User: The target is a stretch of Staphylococcus PolC-type DNA polymerase III, an enzyme that copies the chromosome, and the binder is a nanobody.

Target sequence: MIQDAFVALDFETANGKRTSICSVGMVKVIDSQITETFHTLVNPQDYFSQQNIKIHGIQPEDVENAPTFDYVFPYMMQFIADLPVVAHNAALI

Starting nanobody: QVQLQESGGGLVQPGGSLRLSCAASGSISSFDNLGWYRQPPGKQREWVATIYSTGGKMYADSVKGRFAISRDNAKNTVYLQMNDLKPEDTAVYYCNAQKRVDQSWGQGTQVTVSS

The predicted pose of the binder on its target:
């Protein structure tokens, strides 16, 4: 049987806009075991809604100095490589 | 919560080099990422560099090619090698450690680049 390998991906957003990413989390799973993790806070360059803050606990001041998504994206692609991705917010892409 | 202490700052002439160290009070291997930020005089703190648990490294455009982030897990220390320093690199440099949404910050070390 082919080895079960994939990346689980989860974004948090600052507001209702799908582009307002304020954190990126990824885990690499091989044969049902987490082998690598990646997590970073991201400056969304956008406002925060109270509803979103209540969900994830990230405040504007936590990320106002963080790198923007364009810096993070290449490292996400490198982490994923050619593995299939399972995402909770797949509609963002 | 880990305590972080920066060292290695100082006064240097343009074109010079400095190496900053960030000593942690506990294991740095458990954090999602470690990084350096800086606050220039009269400006907001800005991101400089990040090293991820995967070993991946990111740099702000203004320092790419001149600065190098690294870490030594055995010594619980993060480093920032700064080469070809410019007056615009003058700032207080802060070490940062992230675990999910939680962050720990050092107290900062002053770097002054002046002729």
């Amino acid at each position: 049987m082919i080895q079960d390998a994939f990346v689980a991906l989860d974004f948090e957003t600052a507001n209702g806009k799908r582009t307002s990413i304020c954190s990126v989390g990824m885990v690499k799973v091989i044969d049902s075991q987490i082998t690598e993790t990646f997590h970073t806070l991201v400056n969304p360059q956008d406002y925060f809604s109270q509803q979103n803050i209540k969900i994830h606990g990230i405040q504007p001041e936590d990320v106002e100095n963080a790198p923007t998504f364009d810096y993070v994206f290449p490292y996400m692609m490198q982490f994923i490589a050619d593995l299939p991705v399972v995402a909770h917010n797949a509609a963002l892409i | 919560q880990v305590q972080l202490q920066e060292s290695g700052g100082g006064l240097v002439q343009p074109g010079g080099s400095l190496r900053l160290s960030c000593a942690a009070s506990g294991s740095i291997s458990s954090f999602d990422n470690l990084g350096w930020y800086r606050q220039p005089p009269g400006k907001q703190r800005e991101w400089v560099a990040t090293i991820y648990s995967t070993g991946g490294k990111m740099y702000a455009d203004s320092v790419k090619g001149r600065f190098a982030i690294s870490r030594d897990n055995a010594k619980n220390t993060v480093y920032l090698q700064m080469n070809d320093l410019k007056p615009e690199d003058t700032a207080v440099y802060y070490c940062n450690a992230q675990k999910r949404v939680d962050q720990s910050w050092g107290q900062g070390t002053q770097v002054t680049v002046s002729s």

Where do they meet?

Advisor: The site spans the target's T37–L41 strand, helical H56, D62, Y71, V72, Y75 and F79, and loop residues I58 and N65–P67. Numbering is sequential along each chain, without an antibody scheme. Every structure here, and every gain, loss or tie, is a computed estimate rather than a measurement. Each variant is built on, and compared with, the best design so far, called the reference.

User: What does Y52F/R100G do? In the binder's CDR2, Y52 lies against target F38 and T40 and hydrogen-bonds to T40, while CDR3's R100 only grazes target H39 and L41.

Advisor: Computed binding goes up sharply, and this becomes the reference. F52 gives up the hydrogen bond but keeps the packing and adds target Y75; G100 remains peripheral. A ring without a hydroxyl may suit this aromatic patch, though the mutations share the credit.

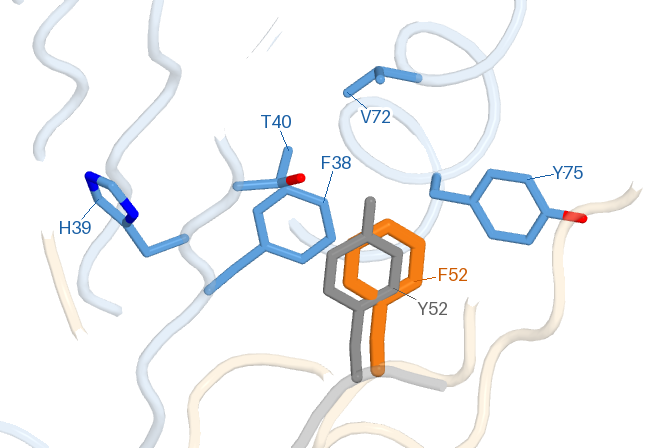
Y52F among target F38, T40 and Y75, with the old side chain gray, the new one orange and target residues blue. Dashes in these pictures mark polar contacts in a single prediction; the description keeps to bonds found in a majority of the models.

User: And F52T/M58N/Y59I/G100N? Beside F52 in CDR2, M58 nestles against target P67, Y71, V72 and Y75, and Y59 brushes Y71; G100 makes little contact.

Advisor: The calculation strongly disfavors it and finds no reliable pose. Polar replacements for F52 and M58 plausibly strip away hydrophobic packing, but no mutation is isolated.

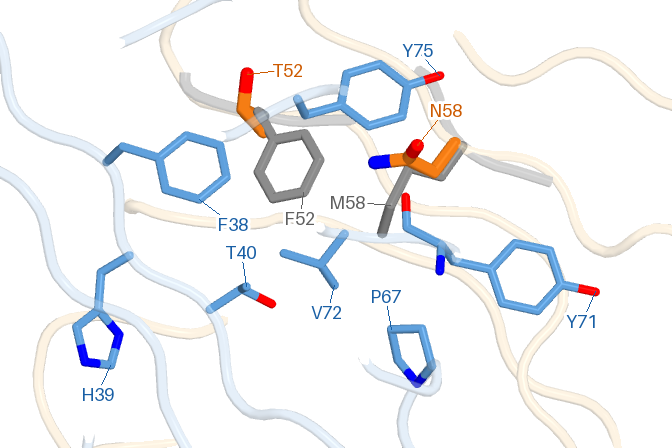
M58N and F52T overlaid on the reference pose, near target F38, Y71 and Y75.

User: What about S53N? This CDR2 serine now only skims target T37.

Advisor: It is expected to help, and is carried forward. N53 hydrogen-bonds to both the backbone and side chain of T37, probably because the longer amide reaches the strand more easily.

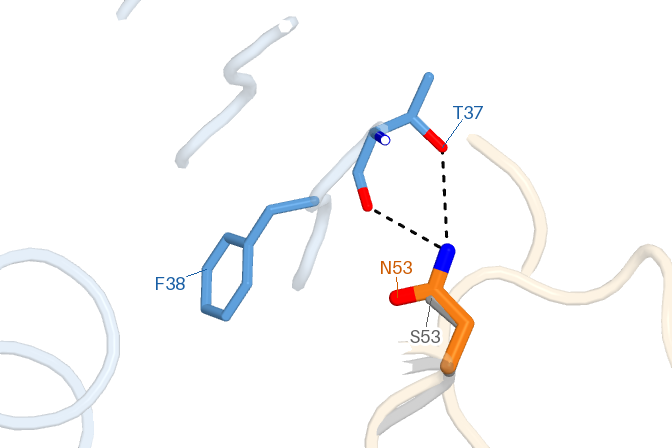
S53N beside target T37 and F38.

User: Next is S30A/N33T/K57E/Q98E. In CDR1, S30 has no lasting contact and N33 hydrogen-bonds to target H39's backbone. CDR2's K57 bonds through its backbone to target Y75, and CDR3's Q98 rests on target L41, bonding to its backbone.

Advisor: The calculation favors this set, making it the reference. T33 trades the H39 bond for packing on target T40, E57 and E98 keep their predecessors' contacts, and A30 stays clear. A bond from G100's backbone to H39 disappears. The new packing or added negative charge could contribute, but the contacts don't settle it.

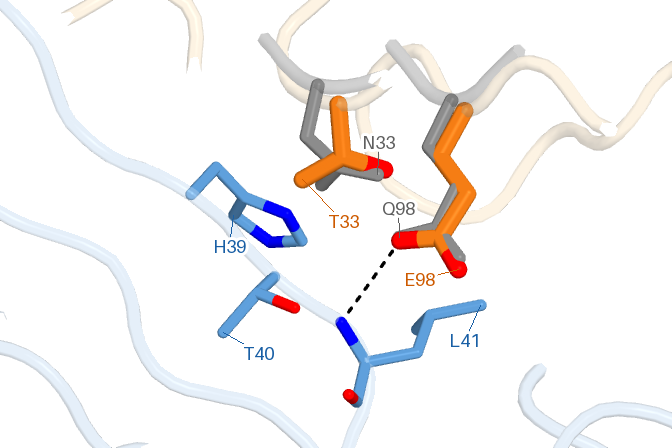
Q98E and N33T along target H39, T40 and L41.

User: How does T33D/N53T fare? T33 sits on target T40, and N53 bonds to target T37's backbone.

Advisor: Computed binding falls steeply and the nanobody docks differently. D33 packs and hydrogen-bonds with target Y47, while T53 has no stable partner. Losing these holds on the strand may let the binder move.

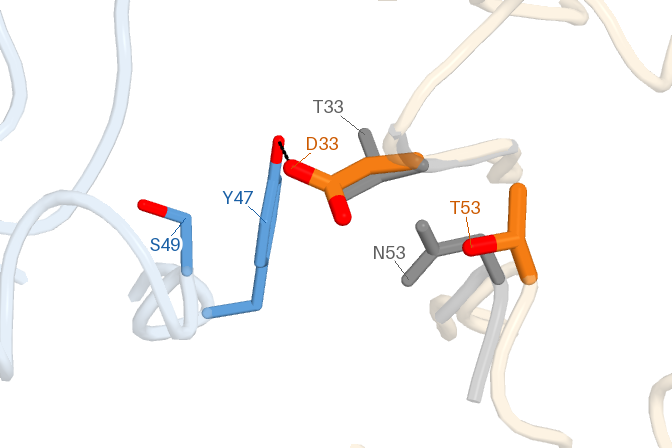
T33D and N53T near target Y47 and S49, with the old binder overlaid on the new pose.

User: And N53R/E98I, where the old residues bond to the target backbone at T37 and L41, respectively?

Advisor: This is expected to hurt badly, and no dependable pose emerges. Isoleucine cannot make a side-chain hydrogen bond, and arginine may be too long for asparagine's place; either could be responsible.

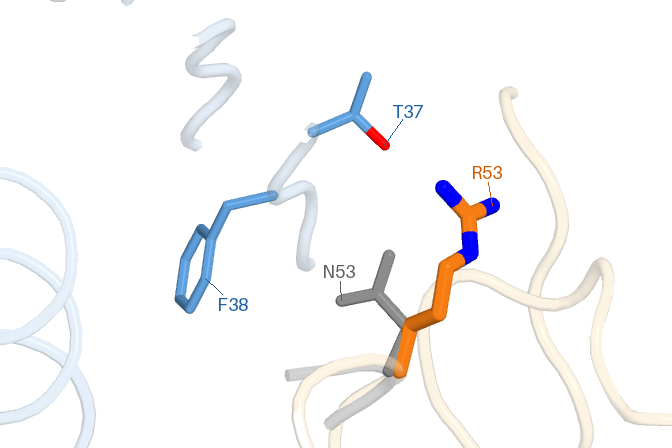
N53R overlaid on the reference pose, by target T37 and F38.

User: Consider D32Y/E57R/M58V/Q103K. CDR1's D32 leans on target H39, E57's backbone bonds to target Y75, and M58 covers the patch around target Y71. CDR3's Q103 touches target L41 and bonds to target D62's backbone.

Advisor: It is heavily disfavored by the calculation, and the pose changes. Y32 lands on target A66, P67 and Y71, V58 moves to F38, R57 grazes T37 and F38, and K103 has no consistent contact. Shortening M58 or adding positive charge might contribute.

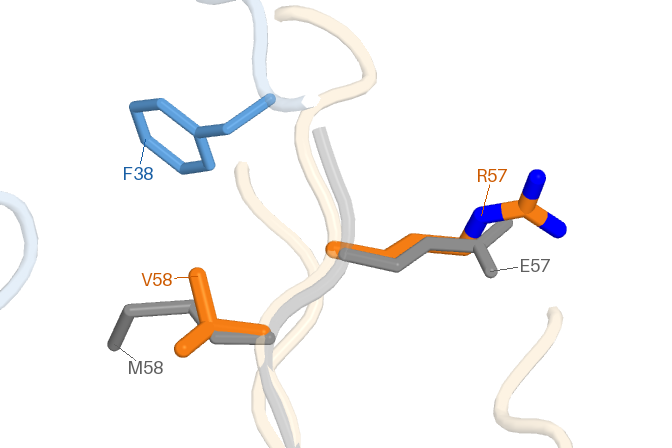
M58V and E57R near target F38, with the old binder overlaid on the new pose.

User: What of D32R/T33N/F52M/G100T? D32, T33 and F52 all pack along the target's F38–T40 stretch, with F52 also on Y75, while G100 hardly engages.

Advisor: Computed binding drops a long way, leaving no trustworthy pose. N33 was compatible with the starting pose, so suspicion falls more on the charge reversal, the lost ring or the branched residue at 100.

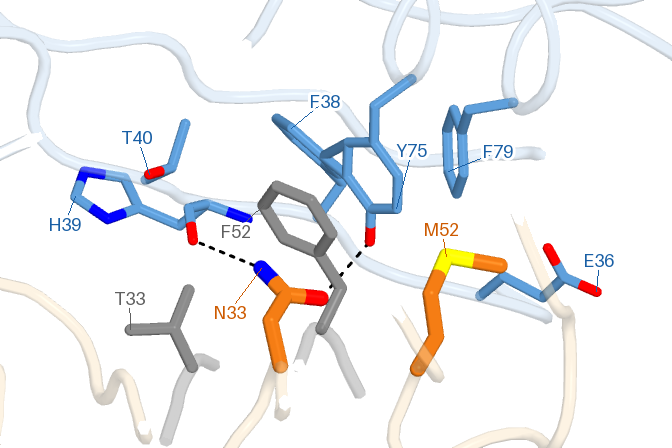
F52M and T33N near target F38, H39, T40 and Y75.

User: And G100P alone? The glycine just brushes target H39 and L41.

Advisor: The calculation strongly disfavors it, with no convincing pose. Proline restricts the backbone and lacks an amide hydrogen, so it may distort CDR3. A residue with little contact can still matter.

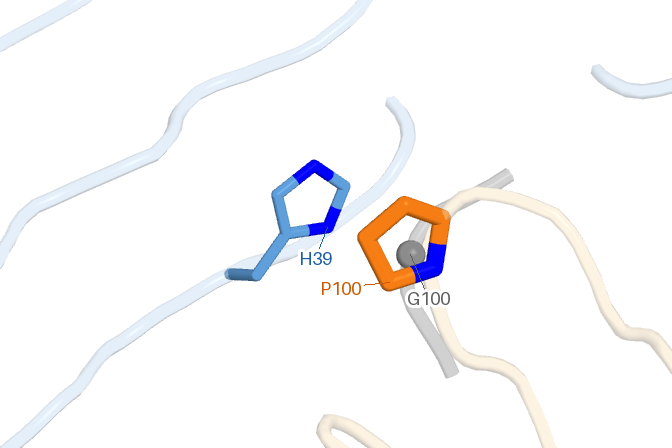
G100P overlaid on the reference pose, beside target H39.

User: Next, F52V/G56I. F52 contacts target F38, T40 and Y75, and CDR2's G56 lightly touches Y75.

Advisor: A large drop in binding is computed, and the placement is uncertain. Valine probably cannot span the ring's patch, and isoleucine may strain or crowd the loop.

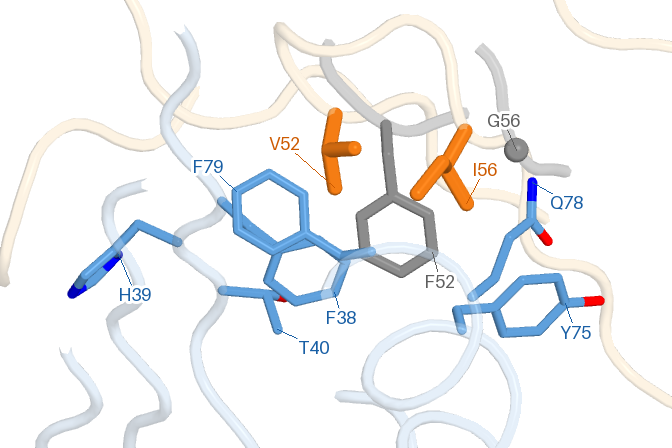
F52V and G56I near target F38, T40, Y75 and F79.

User: What about F52M/G100S, replacing that same ring and the glycine near target H39 and L41?

Advisor: This pair is expected to hurt greatly and yields no reliable pose. Methionine is hydrophobic but lacks a flat face, which may matter here, although serine's effect on CDR3 cannot be separated out.

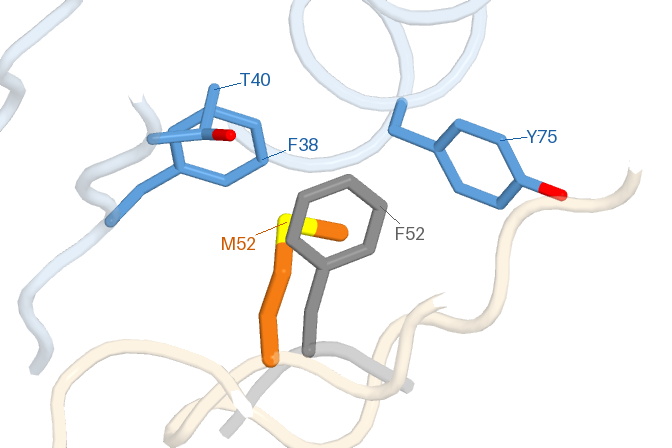
F52M by target F38, T40 and Y75.

User: What happens with V101Y? This CDR3 valine packs against target I58.

Advisor: Computed binding is essentially unchanged, so the reference stays. Y101 keeps I58, adds packing on target H39 and H56, and hydrogen-bonds to target E12; G100's backbone regains its H39 bond. There seems to be room for a ring, but the contacts don't explain the lack of benefit.

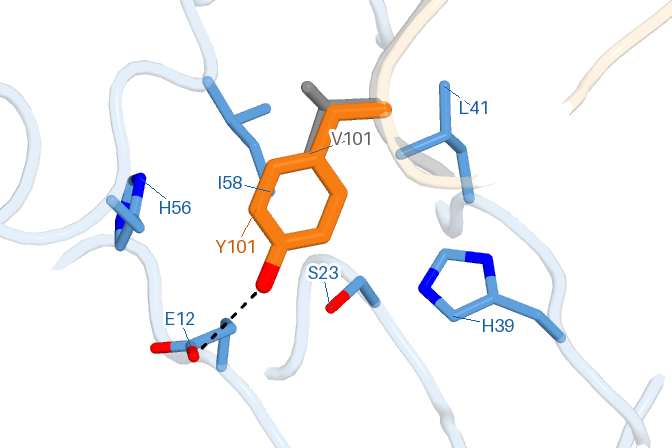
V101Y among target E12, H39, H56 and I58.

User: And D32T/F52L/E98S/G100L? D32 meets target H39, F52 the patch around target F38, and E98 target L41, with G100 on the margin.

Advisor: The calculation disfavors it by a wide margin and settles on no pose. Leucine loses the ring at 52, and serine may be too short to reach L41's backbone, but the blame cannot be assigned.

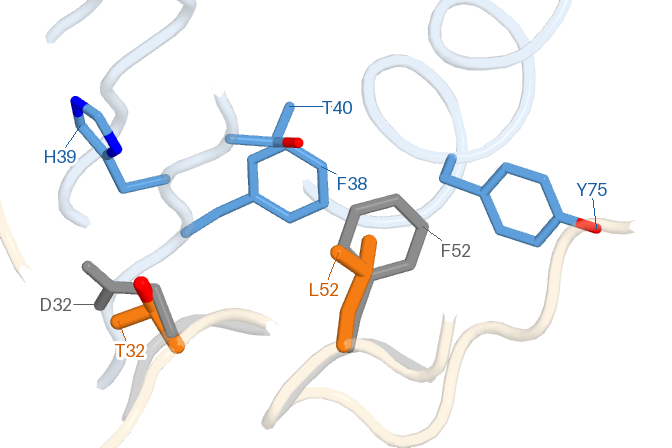
F52L and D32T overlaid on the reference pose, near target F38, H39, T40 and Y75.

User: How about T54Y/G56L in CDR2? T54 rests on target F79, and G56 skims target Y75.

Advisor: Computed binding goes far down, in a different pose. Y54 packs on target F38, T40 and Y75 and bonds to T40, while L56 meets target P67 and Y75. They occupy surfaces that F52 and M58 cover in the reference, suggesting that the added bulk shifts the loop.

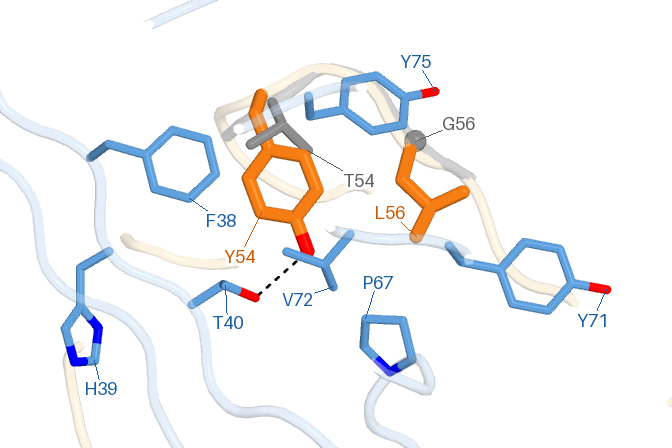
T54Y and G56L near target F38, T40, P67 and Y75, with the old binder overlaid on the new pose.

User: What does Q103N do? The glutamine lies on target L41 and bonds to target D62's backbone.

Advisor: It is expected to hurt severely, with no credible pose. Asparagine keeps the amide but is one carbon shorter, so reach probably matters.

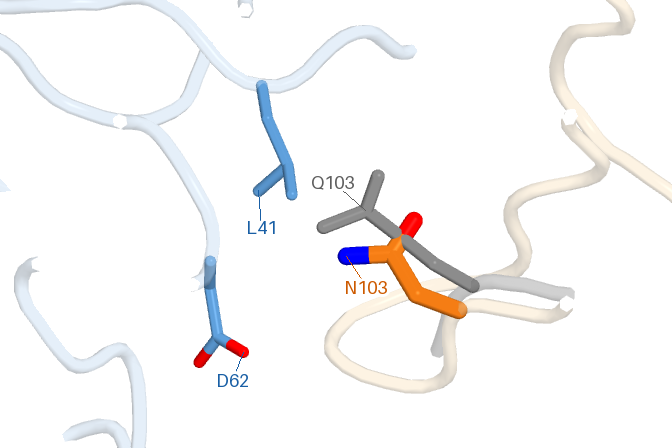
Q103N near target L41 and D62.

User: And N53D/E98G, changing the residues that bond to the target backbone at T37 and L41?

Advisor: The pair is strongly disfavored by the calculation, and its pose is unresolved. Aspartate lacks asparagine's hydrogen-bond donor, and glycine removes the side chain lying on L41; either loss could loosen the hold on the strand.

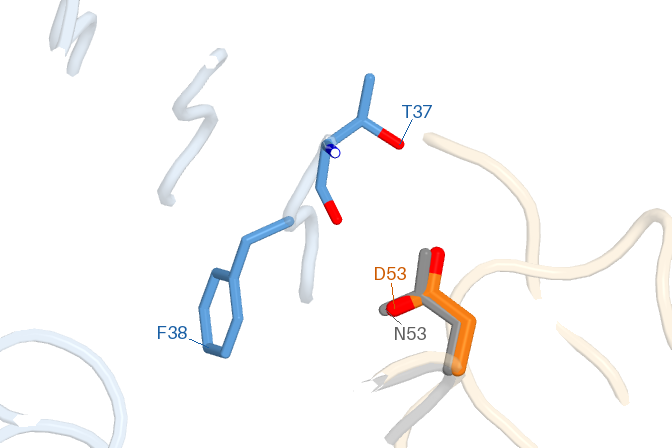
N53D overlaid on the reference pose, beside target T37 and F38.

User: What about Q103V, again replacing the glutamine that links target L41 and D62?

Advisor: Computed binding declines sharply. V103 only grazes L41, and the D62 bond is gone. Together with Q103N, this suggests that the position needs length as well as a polar tip.

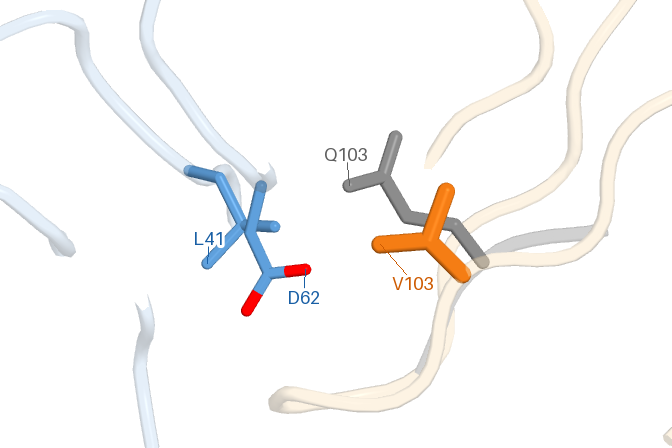
Q103V near target L41 and D62.

User: And Y59H? This CDR2 tyrosine has only slight contact with target Y71.

Advisor: It is expected to make little difference and is not kept. H59 is similarly marginal, though the binder's D61 gains a backbone hydrogen bond to Y71. A position at the rim presumably tolerates either ring.

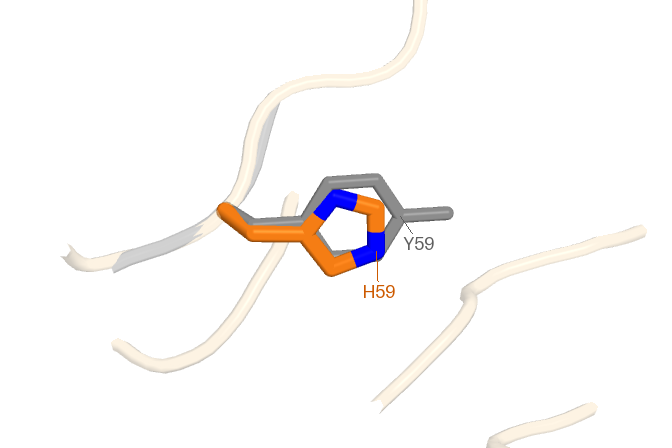
Y59H, with no target residue close enough to be drawn.

User: Which design comes out best, and what does this target want?

Advisor: The best carries S30A/N33T/Y52F/S53N/K57E/Q98E/R100G. Its predicted binding is far better than the start's, with a confidently modelled interface.

Final nanobody: QVQLQESGGGLVQPGGSLRLSCAASGSISAFDTLGWYRQPPGKQREWVATIFNTGGEMYADSVKGRFAISRDNAKNTVYLQMNDLKPEDTAVYYCNAEKGVDQSWGQGTQVTVSS

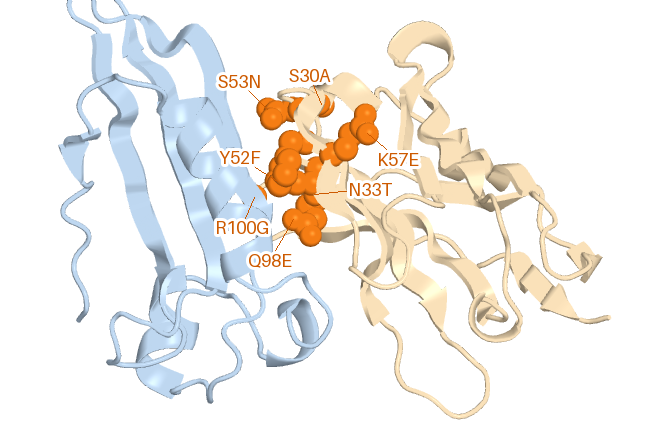
The final complex, with the target pale blue, the binder pale orange and side chains that differ from the start as orange spheres.

The predictions favor a hydrophobic core in CDR2: an aromatic F52 against target F38, T40 and Y75, and a long M58 against target P67, Y71, V72 and Y75. Framework Y37, R45, W47 and D61, never varied, support it along target N65–Y71.

Around that core, they favor polar side chains that reach the target backbone: N53 to T37, E98 to L41 and Q103 to D62. The binder's D32, T33, T54 and V101 supply packing, with tyrosine also tolerated at 101.

They argue against shortening Q103 or putting proline at 100. Removing the ring at 52, shrinking M58, replacing N53 or E98, and adding bulk at 54 and 56 also look unfavorable, though that evidence comes only from combined mutations.